# Nanobody variants against a Rotaria pentatricopeptide repeat protein

The starting design is a 124-residue nanobody set against a mostly helical surface of a pentatricopeptide repeat-containing protein from Rotaria magnacalcarata. All structures and binding effects here come from computation, not experiment.

Target sequence: MPTKVLDLYDKMEIEPNAATLSILFSASAQIRNDRAKTIGKRLLGKMINYDQKNIAVFNSAIHMLMRFLDVKGAEDVFDLIKEKDIYSYGAMIKGYNDNGKYEKALNLYENMNVKPDAIIYELIFNSCAQLSNNRAKIIEQLRYFPREFQ

Starting nanobody: QVQLVESGGSLVQPGGSLRLSCAASGRTSGLKVMGWFRQAPGKEREFVAAIILRLDVTNYADSAKGRFTLSRDNTKNTVYLQMNSLKPDDTAVYYCAAAENVGGYRDVDGDYYWGQGTQVTVSS

Residues are numbered sequentially along each chain, not by an antibody scheme. All three binder CDRs reach the target's Ile48, and each also touches its Leu80. CDR2 lies across target Leu44, Gly45, Asp76 and Val77, while CDR3 makes a backbone hydrogen bond with target Tyr50. The starting design is the first lead.

## 1. Arg54→Tyr, Leu55→His, Arg106→Leu

In CDR2, Arg54 forms salt bridges with target Asp76 and Asp79, and Leu55 rests on Asp76 and Val77. Arg106 in CDR3 grazes target Asn49. Predicted binding is greatly reduced, and no reliable pose emerges. Lost charge pairing and a more polar residue at 55 are plausible causes, but their effects cannot be separated.

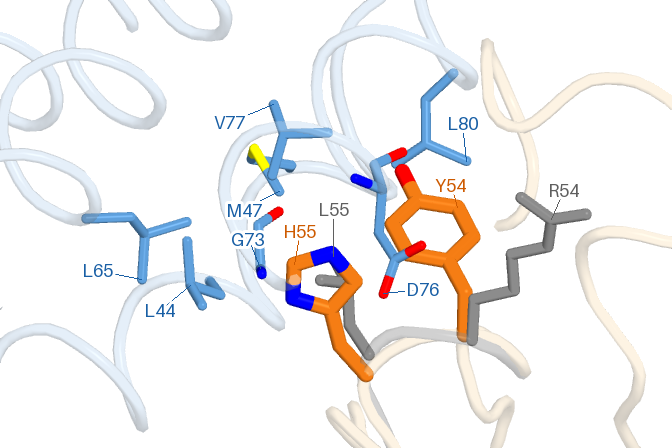
Leu55→His and Arg54→Tyr laid onto the earlier pose near target Asp76, Val77 and Leu80, with old side chains gray, new ones orange and target residues blue. Dashes in these pictures mark polar contacts in a single prediction; only those that persist from model to model count as bonds in the text.

## 2. Leu55→Val

This variant changes only the binder leucine that lies against target Asp76 and Val77. Predicted affinity is far lower, and the binder's placement becomes uncertain. Valine is still hydrophobic, so leucine's longer reach and shape probably matter.

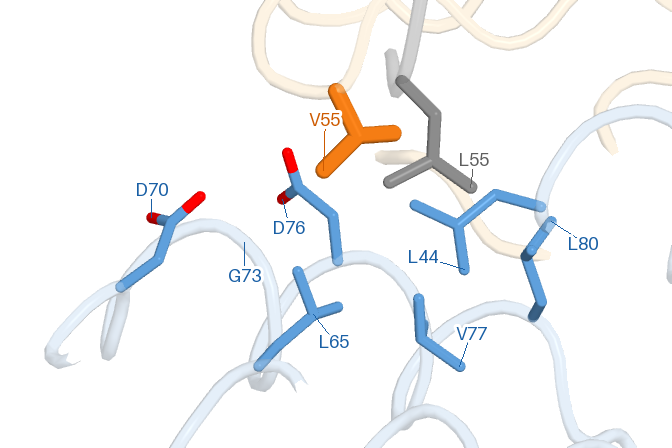
Leu55→Val near target Gly73, Asp76 and Val77.

## 3. Lys32→Thr, Asn59→Ser, Gly103→Asp

Lys32 in CDR1 leans on target Leu80, Asn59 in CDR2 touches target Ile48, and Gly103 in CDR3 supplies the backbone bond to target Tyr50. The variant is expected to be a much weaker binder and has no dependable pose. Shorter side chains may give up packing, or aspartate may strain a loop shape that glycine allows.

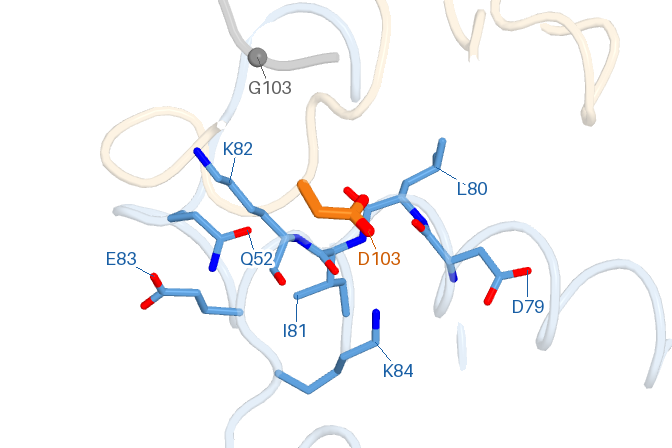
Gly103→Asp laid onto the earlier pose, with target Asp79, Leu80 and Lys82.

## 4. Asn101→Lys, Tyr105→Leu, Arg106→Lys

Within CDR3, Tyr105 sits against target Ile48, while Asn101 and Arg106 only brush target Lys82 and Asn49, respectively. The modelled interaction gets much weaker, leaving no trustworthy pose. Removing the ring or bringing a positive charge near Lys82 could each contribute.

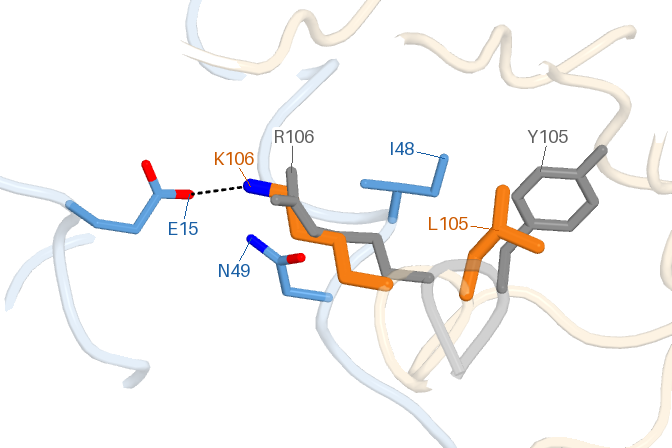
Arg106→Lys and Tyr105→Leu near target Ile48 and Asn49.

## 5. Asn101→His, Gly104→Asn, Tyr105→Val

Binder Asn101 lightly touches target Lys82, Gly104 skims target Ile48 and Tyr50, and Tyr105 contacts Ile48. Predicted binding is sharply reduced, and the new contacts cannot be read reliably. This variant and the last both remove Tyr105, which suggests that its ring is useful, though neither isolates it.

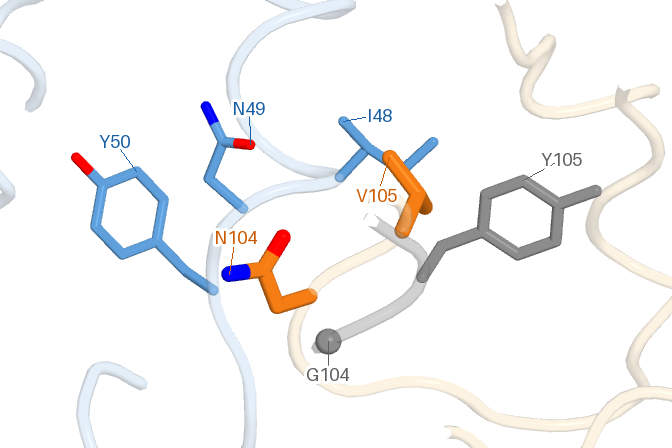
Gly104→Asn and Tyr105→Val laid onto the earlier pose beside target Ile48, Asn49 and Tyr50.

## 6. Tyr112→Phe

Tyr112, late in CDR3, has no lasting contact with the target. Predicted binding is improved, and this variant becomes the current lead. Phe112 also stays clear of the target, so contacts do not explain the gain.

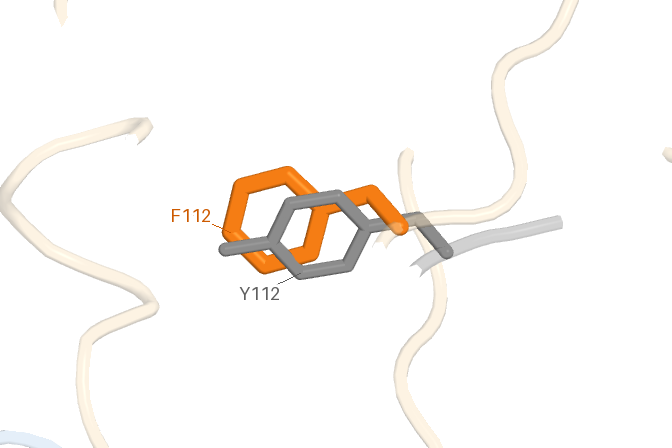
Tyr112→Phe, with no target residue close enough to draw.

## 7. Val108→Thr

Val108 is another CDR3 residue that makes no regular contact with the target. Predicted binding is essentially unchanged, and the lead stays. Threonine is similar in shape and also sits off the interface, which probably makes its hydroxyl easy to accommodate.

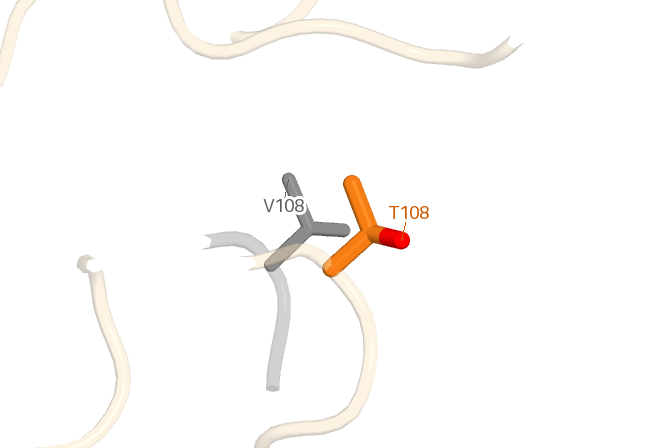
Val108→Thr, with no target residue in drawing range.

## 8. Arg54→Ser, Val102→Pro, Gly110→His

In the current lead, Arg54 lies against target Asp76, Val102 touches both target Ile48 and Leu80, and Gly110 has no consistent partner. Predicted affinity is much lower. Ser54 hydrogen-bonds to Asp76, Pro102 only grazes Asp76 and Leu80, and His110 finds no partner. The missing positive charge and looser hydrophobic packing are both likely contributors.

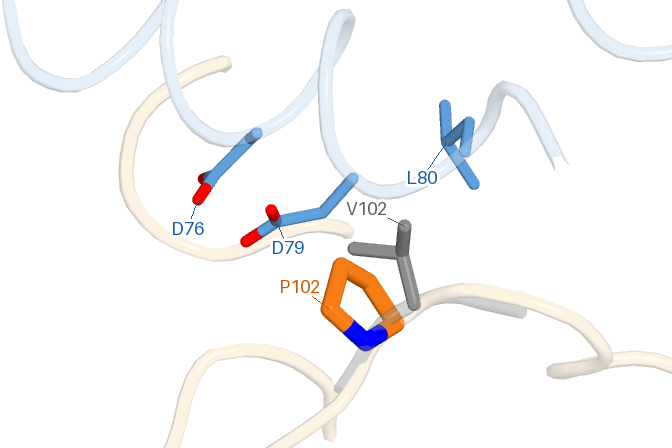
Val102→Pro with target Asp76, Asp79 and Leu80, the old binder laid onto the new pose.

## 9. Gly30→Ser, Thr58→Pro, Gly104→Phe

Gly30 in CDR1 is off the interface, Thr58 in CDR2 brushes target Gly45, and Gly104 in CDR3 just reaches target Ile48. The modelled interaction gets stronger, and all three replacements join the current lead.

Phe104 packs against Ile48 and forms a backbone hydrogen bond with it, while Ser30 and Pro58 add no contacts. Binder Ile52 gains packing on target Met47 and Ile48, and binder Asn59 trades a hydrogen bond to the Gly45 backbone for packing there. Covering hydrophobic Ile48 with a ring is an appealing explanation, but the gain belongs to the set.

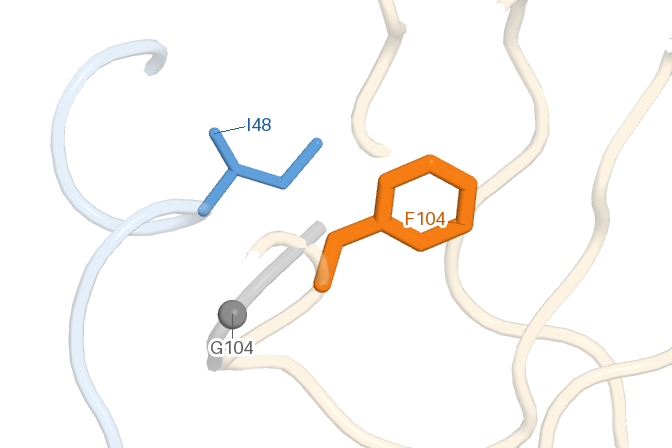
Gly104→Phe beside target Ile48.

## 10. Asp109→Arg

This replacement reverses the charge of a CDR3 residue with no persistent target contact. Predicted binding is about the same, so it is not kept. Arg109 finds no partner either. Binder Asn59 loses its hydrogen bond and packing with target Lys46, suggesting that these are dispensable.

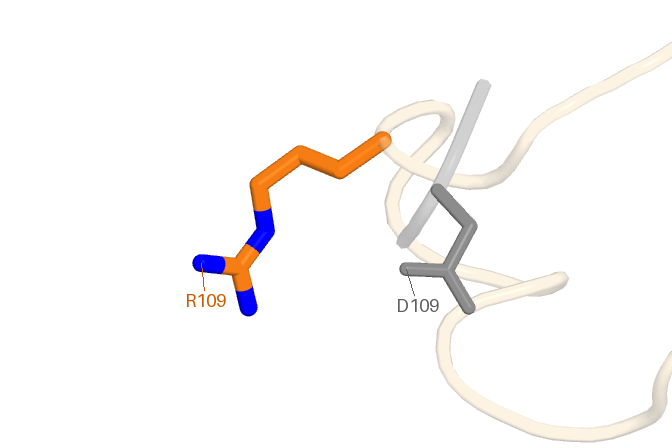
Asp109→Arg, the old binder laid onto the new pose, with no target residue near enough to show.

## 11. Phe112→Leu

Binder Phe112 sits apart from the target. With leucine there, predicted affinity hardly moves, and the lead keeps phenylalanine. Leu112 is equally uninvolved at the interface, and the position apparently does not need a ring.

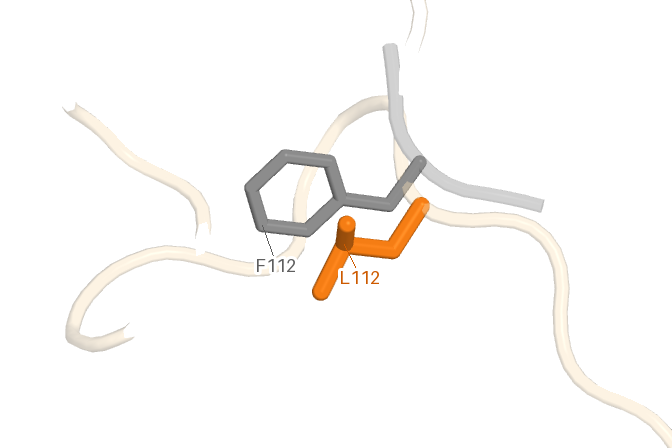
Phe112→Leu, with no target residue close enough to appear.

## 12. Asn59→Gln

Binder Asn59 nestles against target Gly45, Lys46 and Ile48 and hydrogen-bonds to Lys46 in the current lead. The variant is expected to be a weaker binder and is set aside. Gln59 still touches Lys46 and Ile48 but loses the hydrogen bond and the Gly45 contact. The extra methylene probably spoils a close fit against the helix.

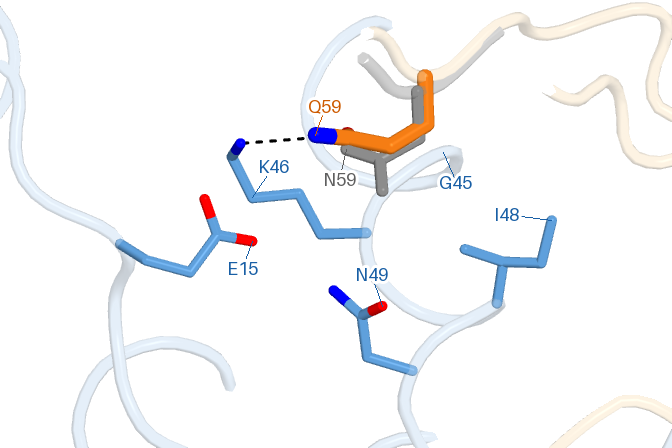
Asn59→Gln among target Gly45, Lys46 and Ile48.

## 13. Asn101→Phe

Asn101 in CDR3 makes only glancing contact with target Lys82. Predicted binding is effectively unchanged, and asparagine stays. Phe101 does pack against Lys82, but contact with a flexible lysine on a loop may be worth little.

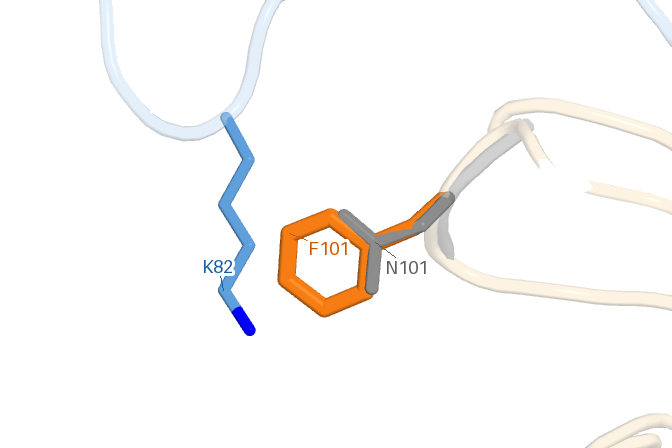
Asn101→Phe next to target Lys82.

## 14. Asn59→Met

A nonpolar side chain replaces the binder amide that meets target Gly45, Lys46 and Ile48. Predicted affinity is lower, and the lead stands. The binder takes a different pose, with Met59 touching only Ile48. Glutamine and methionine both lose Gly45, suggesting that longer side chains fit poorly here whatever their polarity.

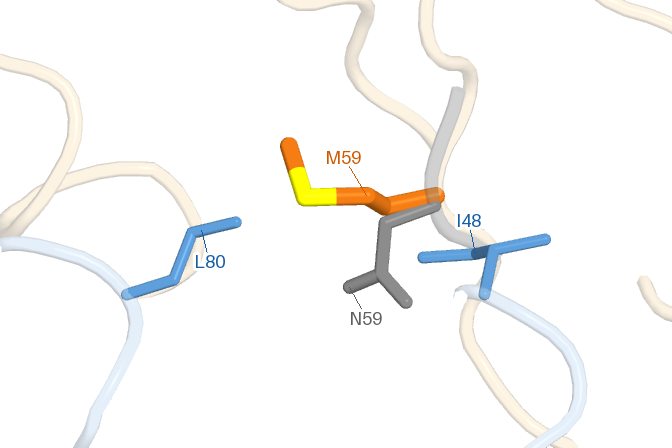
Asn59→Met with target Ile48 and Leu80, the old binder laid onto the new pose.

## 15. Arg54→Phe

Binder Arg54 pairs with target Asp76 and Asp79, though it also lies near the like-charged target Lys72. The modelled interaction gets far weaker. Phe54 scarcely reaches Asp76, the salt bridges disappear, and binder Asn59 loses its hydrogen bond to target Lys46. This single replacement supports the inference that the acidic patch needs a positive partner, consistent with the variants carrying tyrosine or serine.

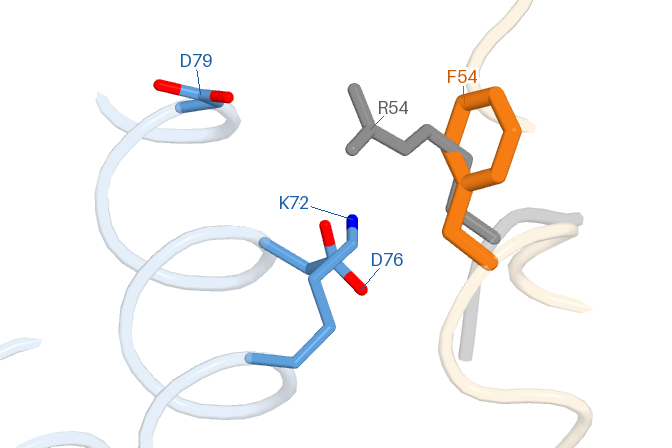
Arg54→Phe near target Lys72, Asp76 and Asp79.

## 16. Ile52→Leu

Ile52 in CDR2 contacts target Met47, Ile48 and Leu80. Predicted affinity is higher, and the variant becomes the current lead. Leu52 keeps Ile48 and Leu80 but gives up Met47, while binder Leu55 gains packing on target Gly73. Moving the side chain's branch point may let CDR2 settle more snugly.

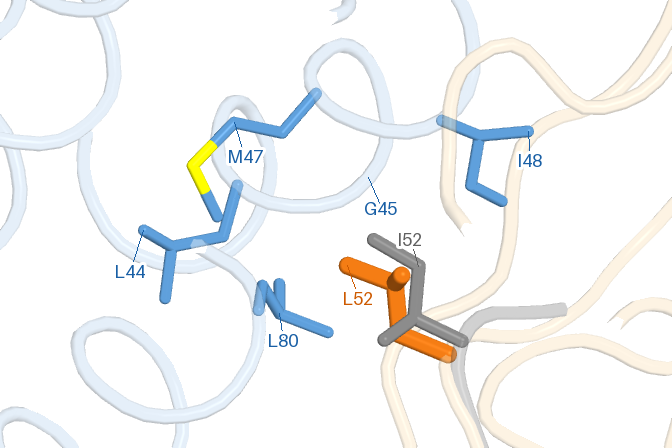
Ile52→Leu among target Met47, Ile48 and Leu80.

## The final design and what the target wants

The best design overall is variant 16, carrying Gly30→Ser, Ile52→Leu, Thr58→Pro, Gly104→Phe and Tyr112→Phe. Its interface is modelled with confidence, and it is expected to be a much stronger binder than the starting design.

Final nanobody: QVQLVESGGSLVQPGGSLRLSCAASGRTSSLKVMGWFRQAPGKEREFVAAILLRLDVPNYADSAKGRFTLSRDNTKNTVYLQMNSLKPDDTAVYYCAAAENVGFYRDVDGDFYWGQGTQVTVSS

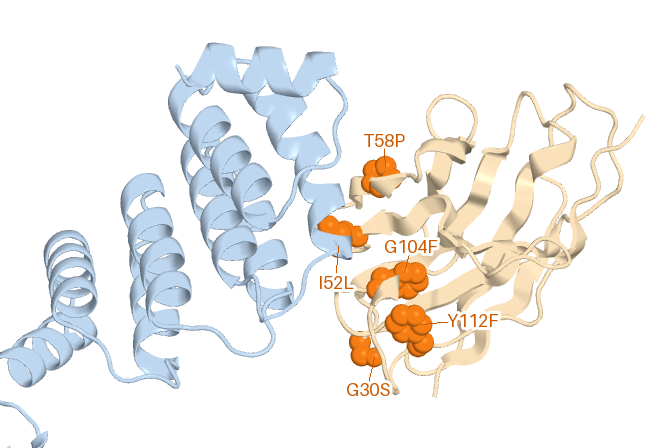
The final complex, with the target pale blue, the binder pale orange and side chains that differ from the start as orange spheres.

The predictions favor hydrophobic cover for target Ile48 and Leu80. Binder Leu52 and Val102 span both, Val33 and Phe104 add to Ile48, and Lys32 rests on Leu80. Backbone hydrogen bonds from binder Gly103 and Phe104 to target Ile48, and from Gly103 to Tyr50, secure CDR3. Gly103 and Tyr105, which now touches target Asn49, seem worth keeping, although neither was changed alone.

Along CDR2, the predictions favor arginine at 54 facing target Asp76 and Asp79, leucine at 55 against Gly73, Asp76 and Val77, and compact asparagine at 59 beside Gly45. Binder positions 101, 108 and 109 tolerate the single replacements tried, and 112 accepts either phenylalanine or leucine. The changes to avoid are removing the charge at 54, shortening the side chain at 55 and lengthening the one at 59.